Designing a nanobody against a hemerythrin-like protein

The target was a hemerythrin-like metal-binding domain protein from Orenia metallireducens: MIKWSSELELGYPEIDIHHRVFLKTINKFLQELDGGIDDLKENLENLLYFLTDYVETHFSEEEAIQKKINYSAYAEHKQTHQKLRDELEGLKRKYWELVHDSSDLFLLKLFISNLKEDLINRWIKHTKNEDQLIFLNYDEDAI

The starting nanobody was: QVQLQESGGGLVQAGGSLRLSCAASGNTLRRAVLGWYRQAPGKEREFVAAINYLGVPLYADSVKGRFTISRDNAKNTVYLQMNSLKPEDTAVYYCASILHGYWGQGTQVTVSS

Computed backbone of the complex, before any changes:
Amino acid sequence: MIKWSSELELGYPEIDIHHRVFLKTINKFLQELDGGIDDLKENLENLLYFLTDYVETHFSEEEAIQKKINYSAYAEHKQTHQKLRDELEGLKRKYWELVHDSSDLFLLKLFISNLKEDLINRWIKHTKNEDQLIFLNYDEDAI
Amino acid sequence: QVQLQESGGGLVQAGGSLRLSCAASGNTLRRAVLGWYRQAPGKEREFVAAINYLGVPLYADSVKGRFTISRDNAKNTVYLQMNSLKPEDTAVYYCASILHGYWGQGTQVTVSS
């Protein structure tokens, strides 16, 4: 097995791929909110697993690049990443404690609505600010 | 232990088709975003396609409409269906875990004119 992570000096194109996968995953989840309770739970759990993996890998790769180039706001950016990690873990605990075993579809939709407002929008804003030039120019025909 | 095992490469005429497979194993890769890169002789490695556990695909522009990525979550295996192959598609194709940066040994695809 060849470990691809040794290509950190080529990591900027991989960051763009990570962001594209993130945005498409969020969009797909938001488009599939009209299913039954079992389908919504499955989709939500898959989203939470994706976000956990994204935080563990993508945030760490960005921090490594910023440290390598002596990015002046590295400490602030790392603190923002830690806040997002903590918020994700809090949401995961709430899901497993309150929502997973519930048969109340309305409770599940309320949880998803709060997740959209509180977490997904903040994650999109954070992603945009980190890769602001690329993200500002990602409008399909802009530049 | 993490393992990515490619198969399905070979020689094919221009306009033909091939299907690549990649079986991923190891707890780290259980629900990973999986995909394919390729590297032609003398060129840099190039992203081809990726698919997440939800089945959401991403394609490079150069293969969009000709290649289709899919996955079987129960087998943790991804497939790349390559249609309308061109000599420019000749490369070693590597299966990869997109976010973790693991990749396999590669499988050769050769498209003759």

The site lay on the target's helices, where hydrophobic residues such as Ile17, Val21 and Phe50 sat among polar and charged ones such as His18, Thr25, Lys28 and Asp53. Nanobody residues are numbered sequentially along the chain. All structures and binding effects here were computed, not measured. Each variant was compared with the parent sequence, meaning the best design up to that point, and changed residues always belong to the binder.

1. Histidine in place of Val56 in CDR2, with arginine in place of Tyr102 in CDR3, was predicted to compromise binding severely. Val56 had rested against the target's Lys24, Thr25 and Lys28, while Tyr102 had no steady partner. The variant could not be placed reliably, so the cause remained unclear.

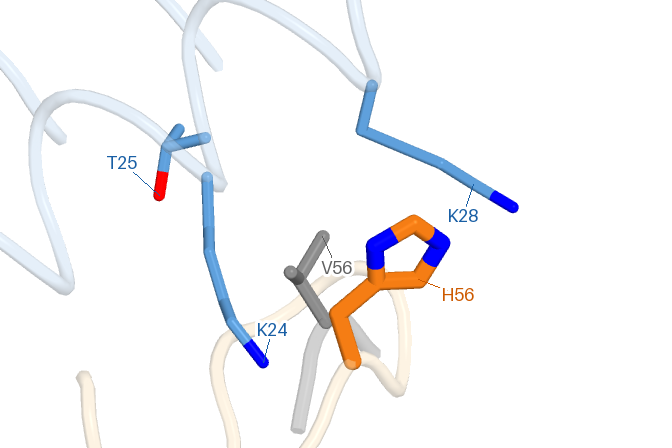
Histidine in place of Val56 near the target's Lys24, Thr25 and Lys28, with the old side chain gray, the new one orange and target residues blue. These views use one predicted model apiece and draw its polar contacts as dashes; the description keeps to bonds found in a majority of the models.

2. Tryptophan in place of Leu99 and leucine in place of Tyr102, both in CDR3, seemed to hurt predicted binding. Leu99 had nestled among the target's His18, Asp53, Tyr54 and Thr57. No dependable binding arrangement emerged, perhaps because tryptophan was too large for that space.

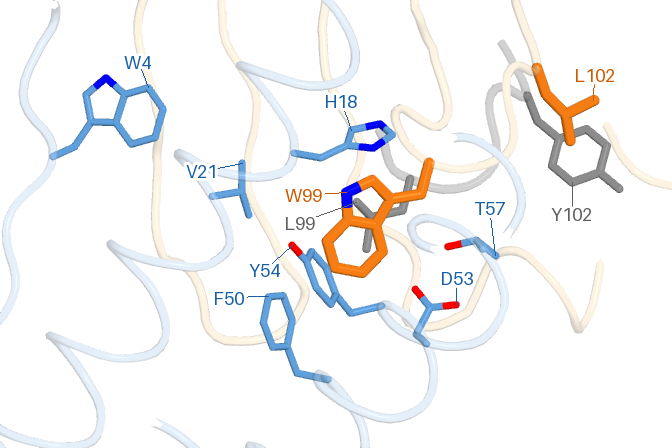
The Trp99 and Leu102 changes, with the target's His18, Phe50, Tyr54 and Thr57.

3. Once aspartate stood in place of Asn52 and phenylalanine in place of Tyr53 in CDR2, the modelled binder became much tighter. Asp52 kept the hydrogen bond to the target's Thr25 and added packing there. Tyr53 had leaned only on the target's Asn46, whereas Phe53 also reached Thr25, Leu47 and Phe50. Shedding the hydroxyl plausibly let the ring settle into hydrophobic surroundings. The binder also shifted, and its Arg31 gained a hydrogen bond to the target's Asn46. This variant became the parent sequence.

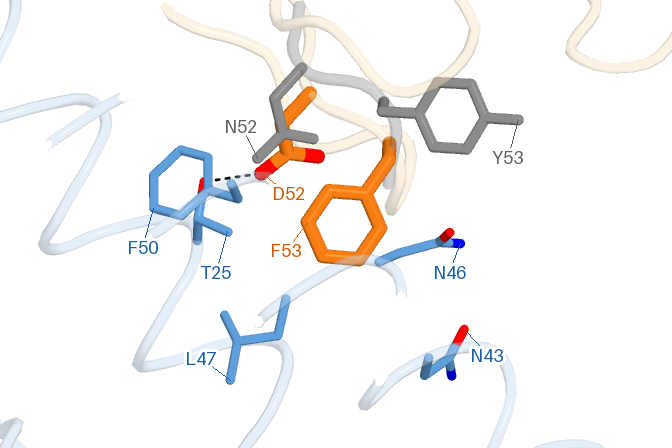
The Asp52 and Phe53 changes, with the target's Thr25, Asn46, Leu47 and Phe50.

4. With glutamine in place of Arg31 in CDR1 and serine in place of Phe53, the predicted interaction was badly undermined. Arg31 had engaged the target's Asn46 and Tyr49, and serine was presumably too small and polar to cover the phenylalanine's patch. The variant's position on the target was uncertain.

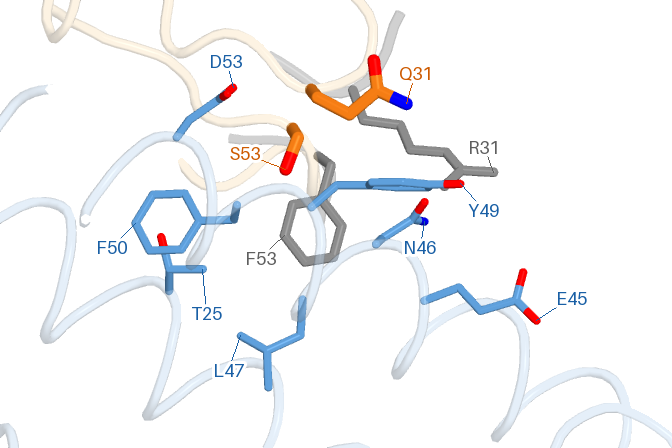
The Gln31 and Ser53 changes, with the target's Asn46, Leu47, Tyr49 and Phe50.

5. Glutamine in place of Arg31, with tyrosine in place of Ile98 in CDR3, fell far below the parent sequence in predicted binding. Tyr98 improved on isoleucine's glancing contact, packing against the target's His18 and Val21 and hydrogen bonding to the His18 backbone. However, Gln31 lost the target's Asn46, the binder's Leu99 lost Phe50, and framework Tyr37 lost its hydrogen bond to Glu14. A local gain may have cost the fit elsewhere.

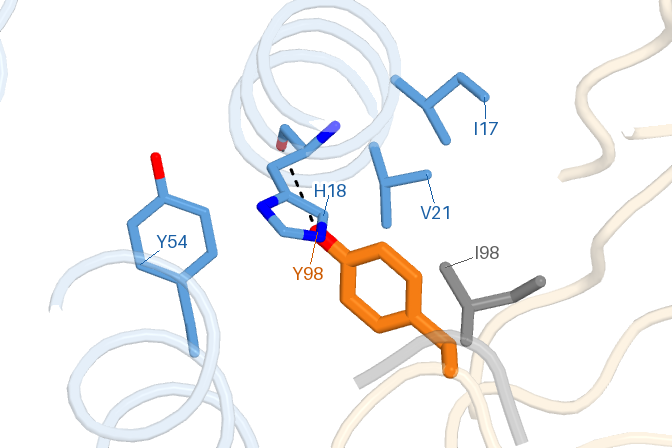
Tyrosine in place of Ile98, with the target's Ile17, His18 and Val21.

6. Phenylalanine in place of Leu99 and alanine in place of His100 in CDR3 appeared to boost computed binding. Phe99 retained leucine's contacts with the target's His18, Phe50, Asp53 and Tyr54, along with a backbone hydrogen bond to Thr57, and added packing on Val21 and Thr57. Ala100 gave up histidine's hydrogen bond to the target's Asp53, suggesting that this bond was dispensable and that the ring filled the hollow better. Both changes entered the parent sequence.

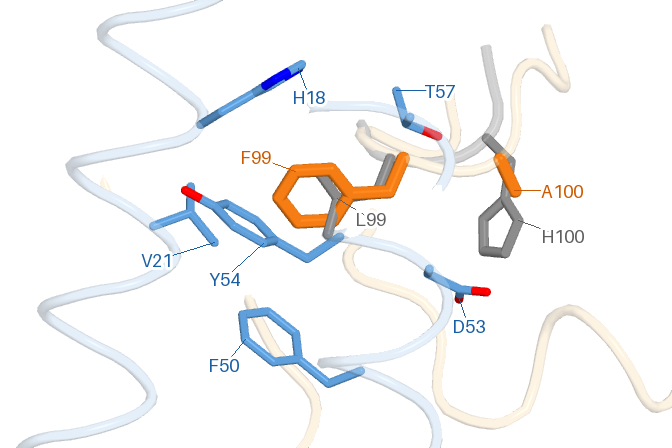
The Phe99 and Ala100 changes, with the target's His18, Val21, Phe50, Asp53, Tyr54 and Thr57.

7. Phenylalanine in place of Leu58 in CDR2 and leucine in place of Ile98 seemed to do little to predicted binding. Phe58 added the target's Val21 to existing contacts with Arg20 and Lys24, while Leu98, like isoleucine, only skimmed the surface. The extra contact brought no evident benefit, and the parent sequence was kept.

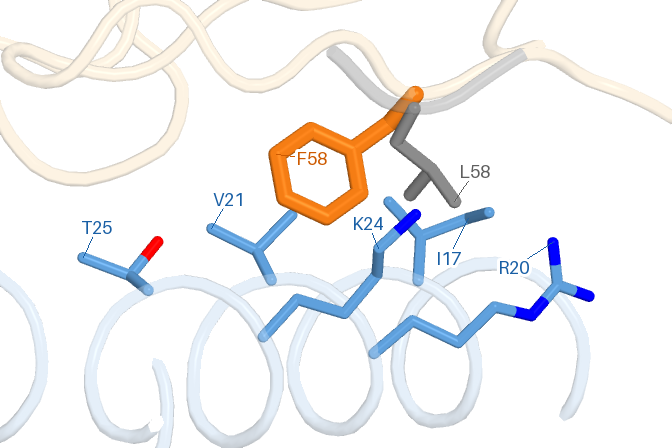
Phenylalanine in place of Leu58, with the target's Arg20, Val21 and Lys24.

8. Once glutamine stood in place of Leu54 and tryptophan in place of Val56 in CDR2, the modelled binder became much weaker. Gln54 still met the target's Lys28 and Phe29 and added hydrogen bonds to the backbone of Thr25 and Phe29. Trp56 kept the target's Lys28 but lost Lys24. Compact hydrophobic residues probably suited this edge better, since lysine stems offer a greasy surface and new hydrogen bonds must repay the cost of displacing water.

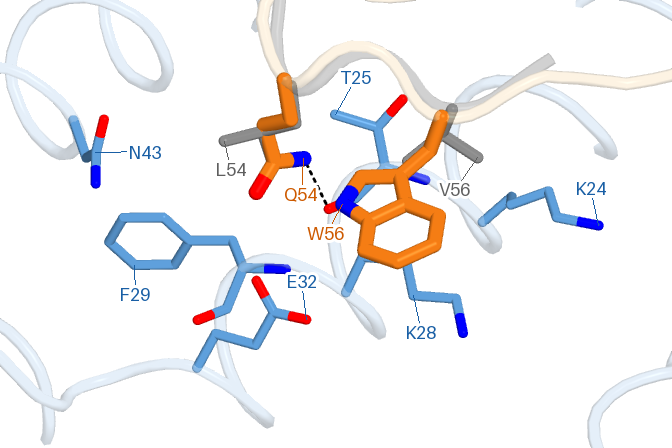
The Gln54 and Trp56 changes, with the target's Lys24, Thr25, Lys28 and Phe29.

9. With lysine in place of Arg31 and glycine in place of Leu54, the computed interaction was strongly undermined. Lys31 stayed on the target's Tyr49 and hydrogen bonded to Asn46. Gly54 traded packing on the target's Lys28 and Phe29 for a backbone hydrogen bond to Lys28. Nearby, Asp52 and Phe53 lost packing on the target's Thr25, and Phe53 also left Leu47, hinting that leucine had braced the loop.

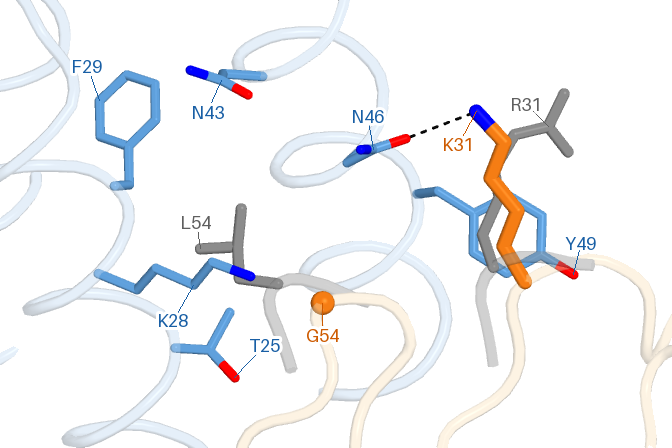
The Lys31 and Gly54 changes, with the target's Lys28, Phe29, Asn46 and Tyr49.

10. Tyrosine in place of Leu58 and arginine in place of Phe99 greatly underperformed the parent sequence in predicted binding. Leu58 had lain along the target's Arg20 and Lys24, and Phe99 had filled the hollow by Val21, Phe50 and Tyr54. No convincing complex formed, possibly because a charge was costly to bury there.

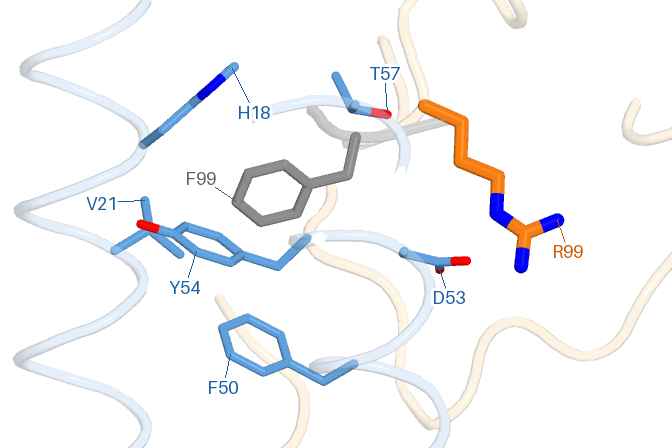
Arginine in place of Phe99, laid onto the parent's pose near the target's Val21, Phe50 and Tyr54.

11. Tyrosine in place of Phe53 and glycine in place of Phe99 were predicted to compromise binding heavily. One change returned a hydroxyl to the ring beside the target's Leu47, and the other removed the side chain with the broadest contacts. Both sites bordered the target's Phe50, and disturbing them together may explain why no reliable placement was found.

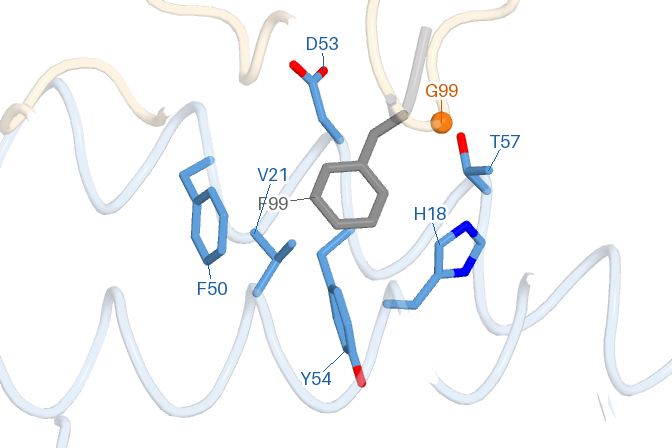
Glycine in place of Phe99, laid onto the parent's pose near the target's His18, Phe50 and Tyr54.

12. Leucine in place of Ala32 and methionine in place of Leu34, both in CDR1, seemed to help predicted binding. Neither old residue had steadily touched the target. Leu32 only brushed the target's Asp53, Met34 made no lasting contact, and the binder's Arg31 lost its packing on Asn46. The contacts did not explain the gain, though better internal support for the loop was possible. This variant became the parent sequence.

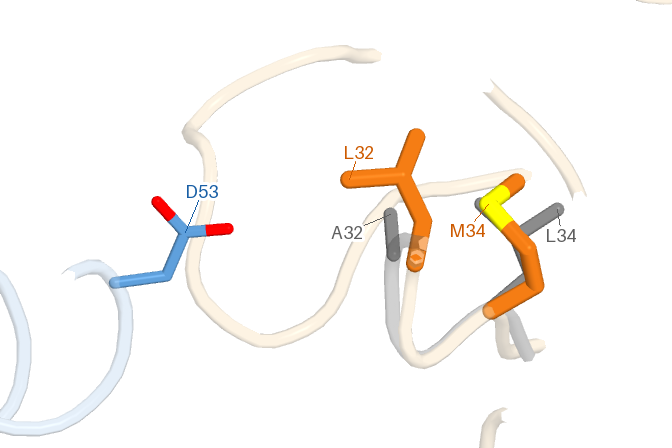
The Leu32 and Met34 changes, with the target's Asp53.

13. Once lysine stood in place of Phe99 and glutamine in place of Ala100, the modelled binder became far weaker. Lys99 hydrogen bonded to the target's His18 and Gln100 to its Asp53, but the packing on Val21, Phe50 and Tyr54 disappeared, as did the backbone bond to Thr57. Polar contacts apparently could not replace that hydrophobic burial.

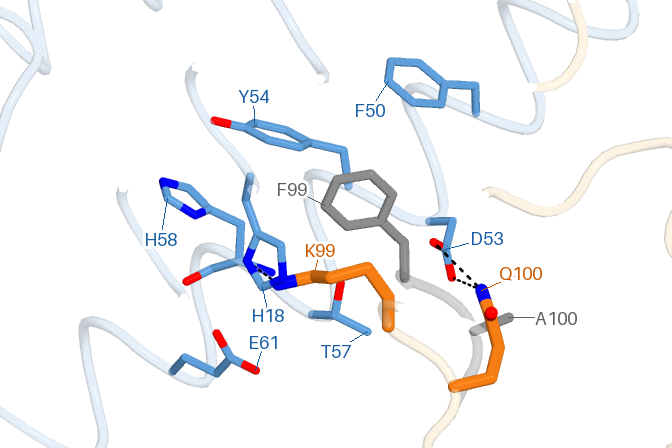
The Lys99 and Gln100 changes, with the target's His18, Phe50, Asp53 and Tyr54.

14. With methionine in place of Pro57 in CDR2 and tyrosine in place of Phe99, the predicted interaction was undermined. Met57, like proline, merely grazed the target's Lys24. Tyr99 kept most of the ring's contacts and hydrogen bonded to the target's His18 backbone, but lost packing on Thr57. Either burying the hydroxyl or losing proline's rigidity could have been responsible.

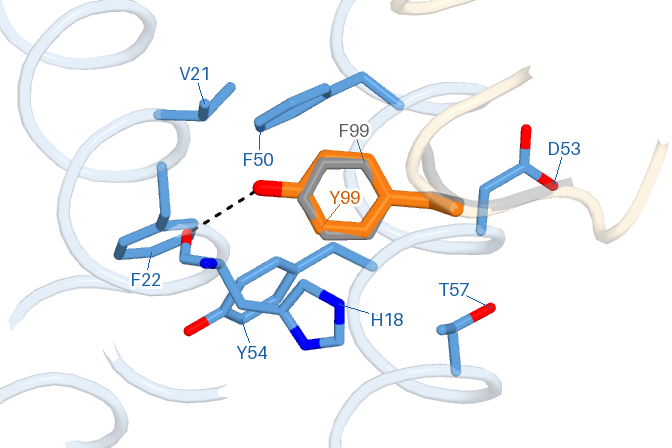
Tyrosine in place of Phe99, with the target's His18, Val21, Phe50 and Thr57.

15. Tyrosine in place of Phe53 and leucine in place of Phe99 underperformed the parent sequence in computed binding. Both restored starting residues, and each dropped one hydrophobic partner on the target: Tyr53 lost Leu47, and Leu99 lost Val21. This supported the value of the two phenylalanines without separating their contributions.

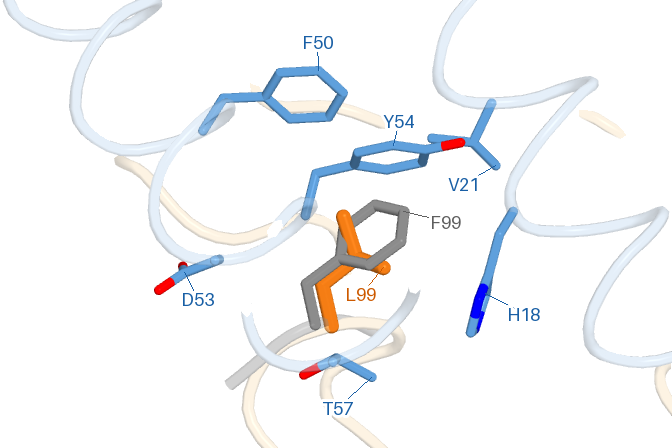
Leucine in place of Phe99, with the target's His18, Val21, Phe50 and Tyr54.

16. Histidine in place of Asp52 and glycine in place of Phe99 appeared to compromise predicted binding severely. Asp52 had hydrogen bonded to the target's Thr25, and glycine offered nothing to fill the hollow beside Phe50. As with the earlier Gly99 variant, no trustworthy arrangement emerged, leaving histidine's own effect unknown.

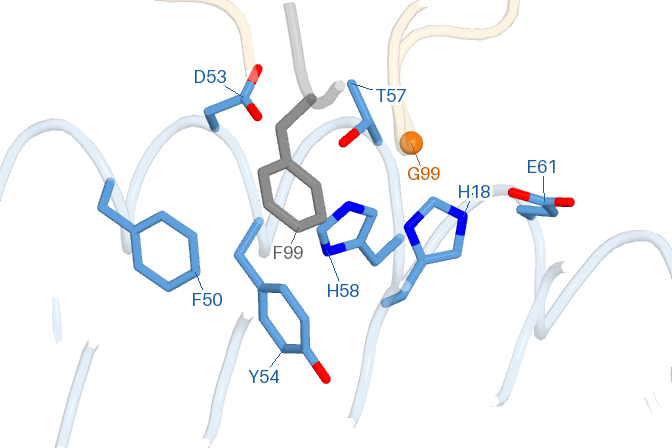
Glycine in place of Phe99, with the target's His18, Phe50, Tyr54 and Thr57.

The best design was variant 12, which carried Leu32, Met34, Asp52, Phe53, Phe99 and Ala100. Its interface was modelled with confidence, and its predicted binding was far better than that of the starting nanobody.

Its sequence was: QVQLQESGGGLVQAGGSLRLSCAASGNTLRRLVMGWYRQAPGKEREFVAAIDFLGVPLYADSVKGRFTISRDNAKNTVYLQMNSLKPEDTAVYYCASIFAGYWGQGTQVTVSS

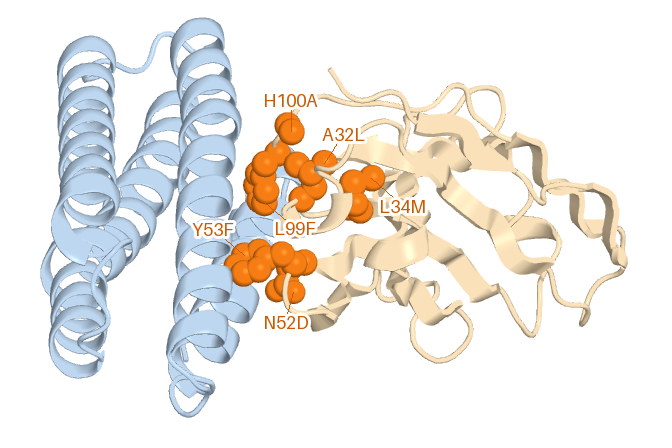
The final complex, with the target pale blue, the binder pale orange and side chains that differ from the start as orange spheres.

Although changes always came in pairs, the predictions favored two plain aromatic rings on the binder: Phe53 against the target's Thr25, Asn46, Leu47 and Phe50, and Phe99 among its His18, Val21, Phe50, Asp53, Tyr54 and Thr57. Around these they favored a small hydrogen-bonding residue, Asp52, at the target's Thr25, and compact hydrophobic Leu54 and Val56 along its Lys24, Lys28 and Phe29. Binder position 58 tolerated leucine or phenylalanine, position 100 needed no more than alanine, and Leu32 with Met34 was preferred despite little contact.

The remaining support came from the binder's Arg30 in a salt bridge with the target's Glu42, Arg31 on Tyr49, Val33 on Val21 and Phe50, and framework Tyr37 and Phe47 on Glu14 and Ile17, respectively. The predictions disfavored variants that put charge, glycine, tyrosine or tryptophan at binder position 99, put a hydroxyl at 53, replaced Arg31, or traded hydrophobic packing for extra hydrogen bonds.